# Designing a minibinder against GTP cyclohydrolase

The target is GTP cyclohydrolase from Secundilactobacillus kimchicus, possibly a single domain of it.

Target sequence: MVNSLPGEMIDQVWFIIDNDLQGVFPLAKTLTFKLVNDNNRVRYNYYENESLVASFDTPFPYSSEIPEDVWAYDDGESQLILLPAESMQ

Starting minibinder sequence: SFPFLNIYLDYAKKKGMEKEAEEFIALVEEVVEEMKEEEEEEAEEEEEEEEAIVEIGNLRAVFFRRRGGRINIRLFIENEPPFYLRIKP

All structures and binding outcomes here come from computation, and none has been measured.

## Strand 4 and its surroundings

The first candidate makes four changes to the binder: N72V in strand 3, and N79W, P81T and P82H in the loop before strand 4. N72 rests against target W14, while N79, P81 and P82 lie by target V2, N3 and S4, with only P81 in firm contact. Predicted affinity decreases, so the starting sequence remains the working design. The candidate cannot be placed reliably on the target. Losing two prolines may loosen the loop, but no single change can be blamed.

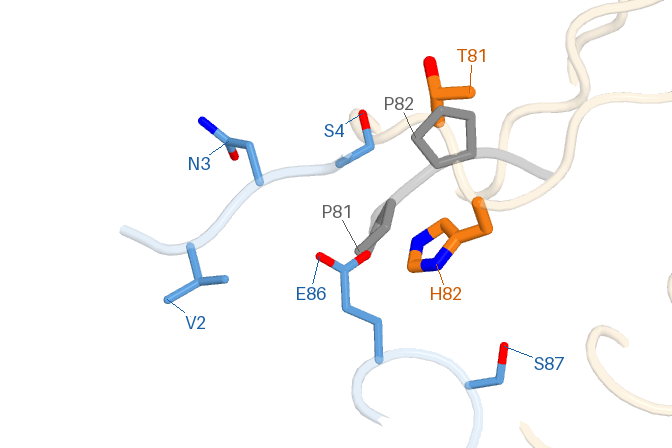
P81T and P82H near target V2, N3 and S4, with old side chains in gray, new ones in orange and target residues in blue. These views use one predicted model apiece and draw its polar contacts as dashes; the text counts only contacts that most of the models share.

Next come F4T, R66K, L85T and R86F. In helix 1, F4 covers target Y73–D75 and S78–L80. R66, in strand 2, forms a salt bridge with target D11. In strand 4, L85 meets target L80, and R86 engages target W14, D18 and Q79. This candidate is expected to be a much weaker binder and is dropped. Its position on the target is uncertain, perhaps because it gives up hydrophobic surface and a salt bridge together.

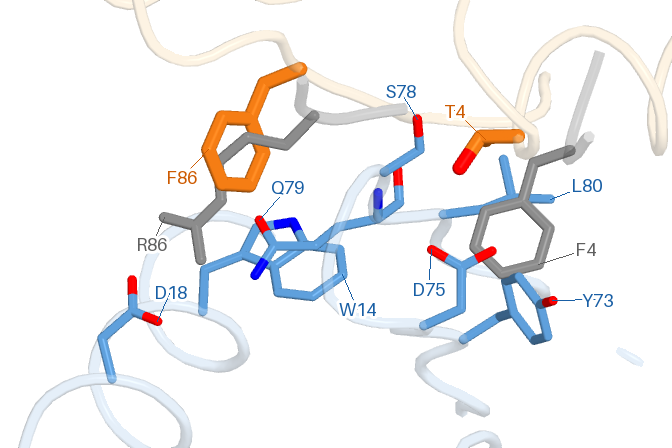
F4T and R86F with target W14, D18, Y73 and L80.

## The start of helix 1

I7V shortens a side chain that leans on target L80. Predicted affinity is essentially unchanged, and the working design keeps I7. Valine makes no lasting target contact, while binder N72 gains a hydrogen bond to target D11. Either the lost contact matters little or the new bond offsets it.

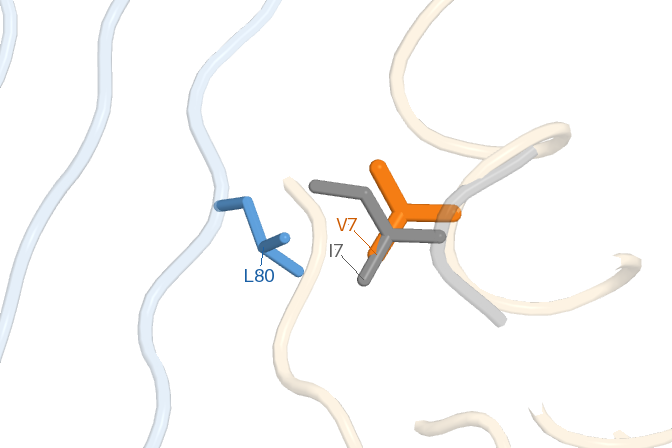
I7V beside target L80.

P3R replaces a proline that only grazes target D75. The candidate is expected to bind about as well as before and is not kept. Arginine also just brushes D75 and forms no salt bridge, a reminder that nearby opposite charges do not necessarily pair.

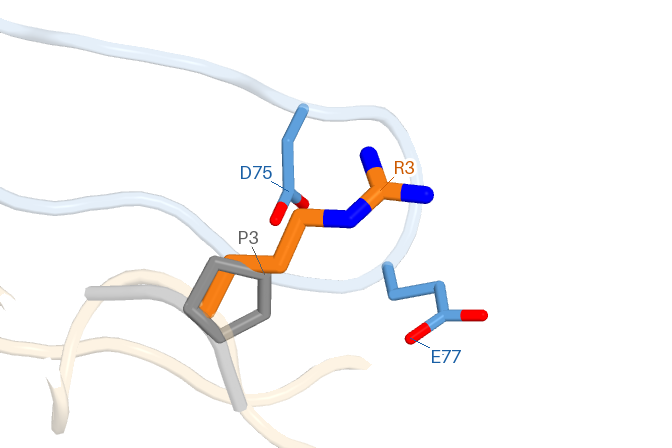
P3R near target D75 and E77.

F2Q removes an aromatic ring that lies against target E77. Predicted affinity increases, and this becomes the working design. Glutamine makes only glancing contact with target S78, and binder R86 loses a hydrogen bond to target Q79, so the contacts do not explain the gain. A polar residue may simply suit this acidic edge better.

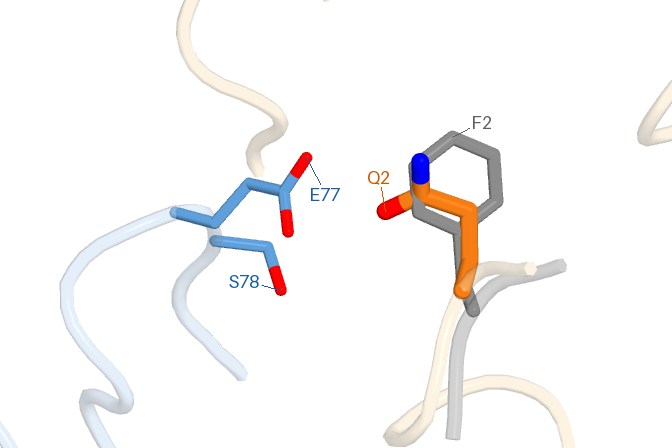
F2Q near target E77 and S78.

F4L changes the phenylalanine spread across target Y73–D75 and S78–L80. The result is expected to be a stronger binder, and L4 is carried forward. Leucine keeps all those neighbors except D74. Binder I7 now reaches target Y73, L85 meets target L80, and R86 regains its bond to Q79, although N72 and Y84 lose contact with target W14, and Y84 loses a hydrogen bond to target L5. The smaller side chain may let the helix settle more comfortably.

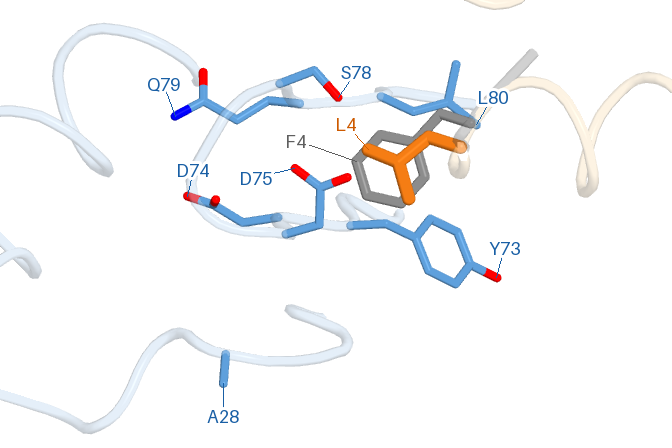
F4L among target Y73, D75, S78, Q79 and L80.

## The loop before strand 4

E80L replaces a binder glutamate that has no stable partner on the target. Predicted affinity rises, and the change joins the working design. Leucine sits against target S87 and binder P81 reaches target E86, while binder F83 loses touch with target L80. The gain plausibly comes from added packing and from removing a negative charge near the acidic E86.

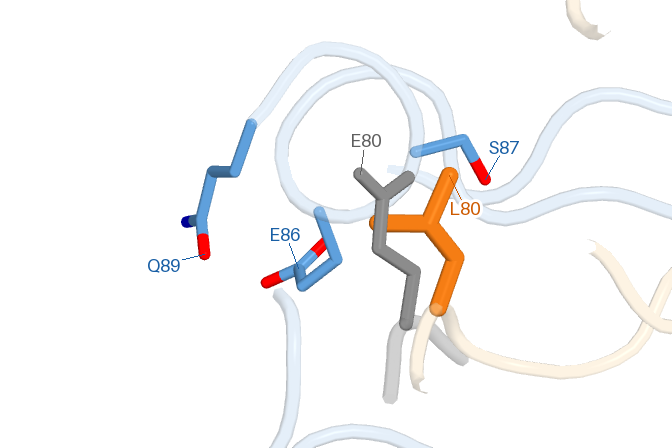
E80L near target E86, S87 and Q89.

The next candidate combines Q2E, P3F, R70N and L80W. Beforehand, Q2 and P3 skim target S78 and D75, R70 in strand 3 forms a salt bridge with target D18, and L80 touches target S87. It is expected to be a stronger binder, so all four changes are kept.

E2 and N70 make no steady contacts, but F3 reaches target A28, and W80 joins binder F83 against target M88. Binder K88 now pairs with D18, and the backbone of binder S1 bonds to D75, while contacts with target E86 and S87 are lost. Aromatic rings pack well around methionine, which may help, though the credit cannot be divided among the changes.

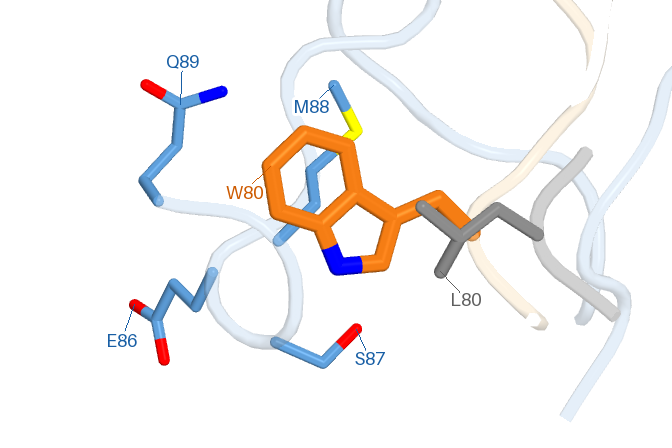
L80W near target S87 and M88.

## Along strand 4 and its flanking loops

Y84S changes a tyrosine that contacts target I10, W14, I81 and L83, hydrogen-bonds to the backbone of target L5, and pairs backbone to backbone with I81. Predicted affinity decreases sharply, and Y84 stays. Serine preserves the backbone pairing and still touches I10 and W14, but loses the L5 bond and the packing with I81 and L83. Strand pairing alone appears insufficient without a large side chain to fill this hydrophobic site.

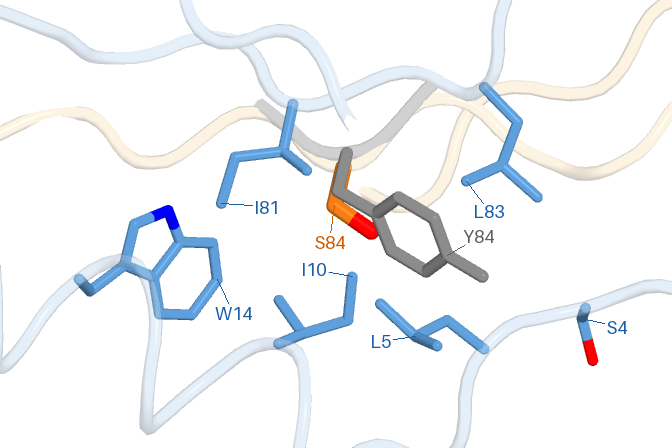
Y84S among target L5, I10, W14, I81 and L83.

Just past the strand, K88Y replaces the lysine that forms a salt bridge with target D18 and lies along target E77, bonding to its backbone. This candidate is expected to be a weaker binder and is set aside. Tyrosine keeps the E77 contacts and hydrogen-bonds to target D18 and Q79. Those neutral bonds seem a poor substitute for a positive charge on so acidic a surface.

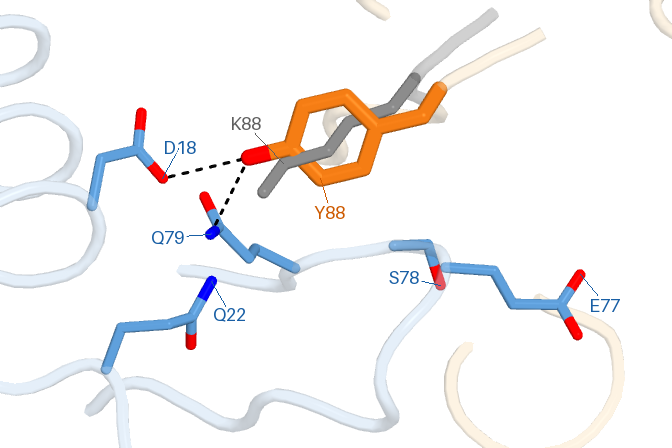
K88Y with target D18, E77 and Q79.

P81V, F83A, L85N and R86V then arrive together. P81 touches target N3 and L83, F83 meets target L82 and M88, L85 meets target L80, and R86 engages target W14, D18 and Q79. Predicted affinity falls steeply, and none is adopted. No dependable binding arrangement emerges, probably because several of the strand's gripping side chains disappear at once.

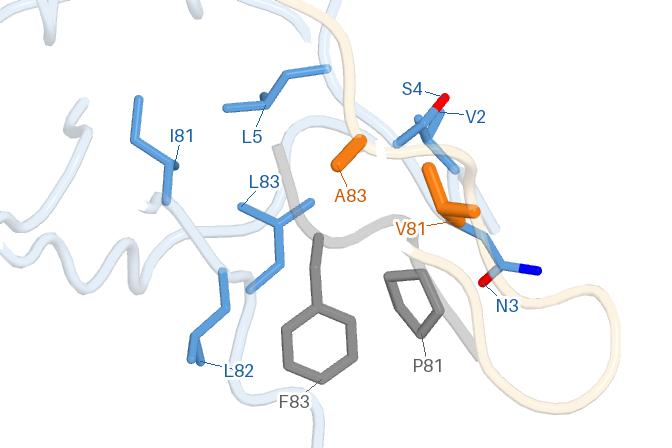
P81V and F83A near target N3, L82 and L83, with the candidate laid onto the earlier design's pose.

Another candidate carries E34K, I73V, W80L and K88R. E34 in helix 2 and I73 in strand 3 have no regular target contact, W80 lies on target M88, and K88 engages target D18 and E77. It is expected to be a weaker binder, leaving the working design as it was. K34 and V73 also lack partners. R88 keeps the salt bridge and backbone bond but no longer lies against E77. Leucine at 80 returns to target S87, and binder F83 loses M88 too. Reduced coverage of M88 is a plausible cause, though it is not isolated.

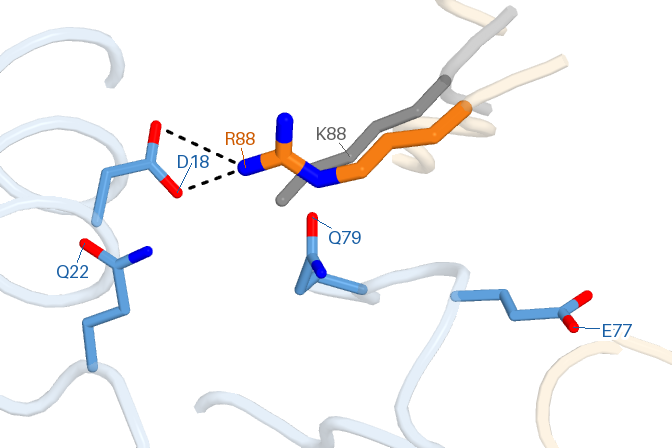
K88R with target D18, E77 and Q79.

R86V is now tried alone. The arginine lies against target W14, forms a salt bridge with D18, and bonds to Q79 through both backbone and side chain. Predicted affinity drops greatly, so R86 is retained. The complex can no longer be modelled with confidence. Valine suits a strand, but offers neither the reach to cover W14 nor the charge to pair with D18. This loss could also account for much of the decline in the earlier candidates that replace R86.

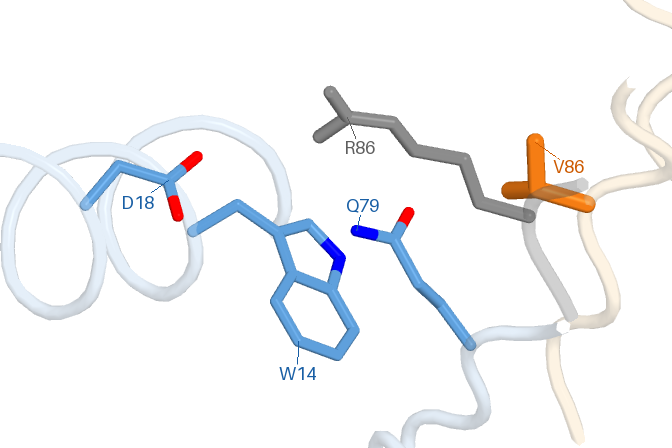
R86V with target W14, D18 and Q79.

## Helix 1 and the N-terminus

L4Q puts a polar side chain where leucine contacts target Y73, D75 and S78–L80. Predicted affinity holds about level, and the working design keeps L4. Glutamine still touches Y73 and D75 and hydrogen-bonds to the backbones of Y73 and S78, while binder S1 and F3 lose their contacts with target D75 and A28. The new bonds apparently compensate, suggesting that this site accepts either chemistry.

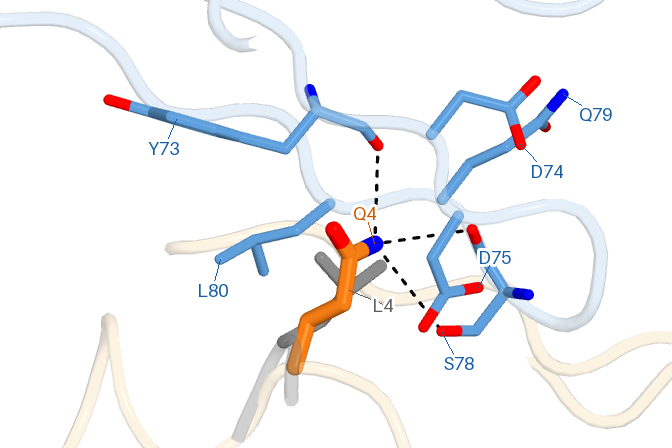
L4Q among target Y73, D75, S78 and L80.

S1M alters the first residue, whose backbone bonds to target D75. The candidate is expected to be a weaker binder and is discarded. Yet the methionine backbone bonds to target D75, E77 and S78, and binder K88 gains a salt bridge with target D74 and contact with Q79. These added contacts leave the decrease unexplained.

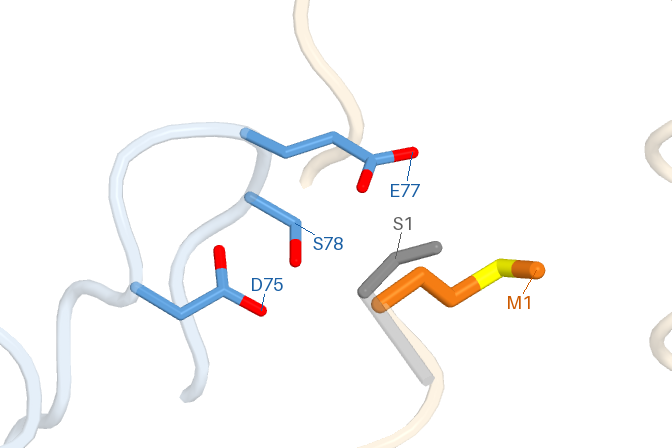
S1M near target D75, E77 and S78.

Y11R replaces a helix 1 tyrosine that rests on target L82 and M88. Predicted affinity decreases substantially, and Y11 stays. Arginine only skirts target W71, L82 and A85. A flexible, charged side chain probably cannot cover this hydrophobic patch as the ring does.

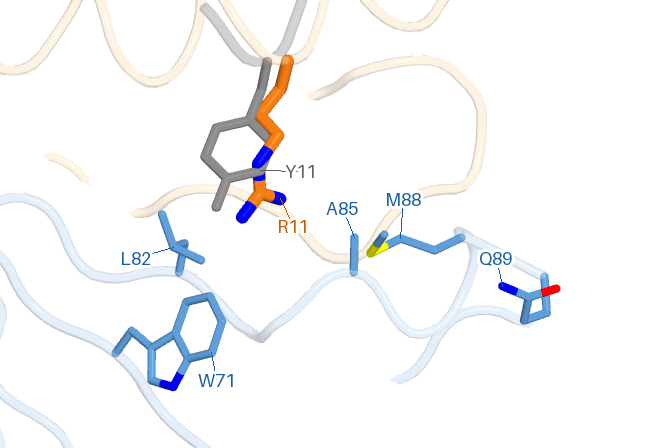
Y11R near target W71, L82, A85 and M88.

## The whole interface

The best design overall is the one formed by Q2E, P3F, R70N and L80W. It differs from the start by F2E, P3F, F4L, R70N and E80W, has a confidently modelled interface, and is expected to be a much stronger binder.

Final sequence: SEFLLNIYLDYAKKKGMEKEAEEFIALVEEVVEEMKEEEEEEAEEEEEEEEAIVEIGNLRAVFFRRRGGNINIRLFIENWPPFYLRIKP

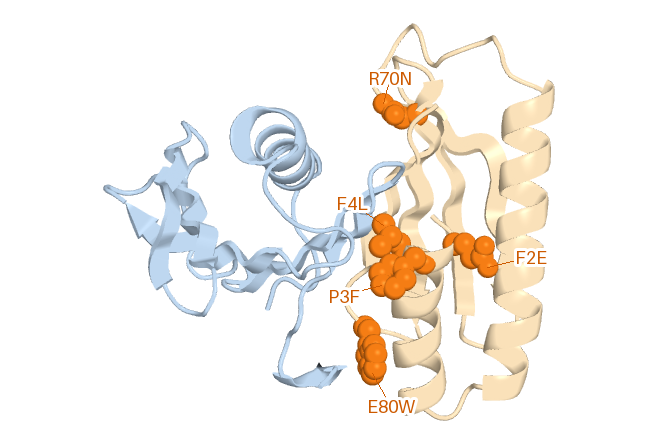
The final complex, with the target in pale blue, the binder in pale orange and side chains that differ from the start as orange spheres.

The predictions favor a binder strand that pairs with the target backbone at Q79 and I81 and carries long or bulky side chains. Binder position 84 prefers tyrosine against target I10, W14, I81 and L83, and position 86 prefers arginine spanning target W14 and D18. Lysine at 88 adds a further positive charge beside D18.

They also favor an aromatic ring at binder position 11 over target L82 and M88. W80 and F83 share that patch, though their individual contributions are less certain. Position 4 does well with medium-sized leucine or glutamine, position 2 with a polar residue, and positions 3 and 7 tolerate the single changes tried.

The changes to avoid, by these predictions, are shrinking Y84 or R86, removing the charge at 88, putting methionine at 1, and placing charged side chains at 11 or 80.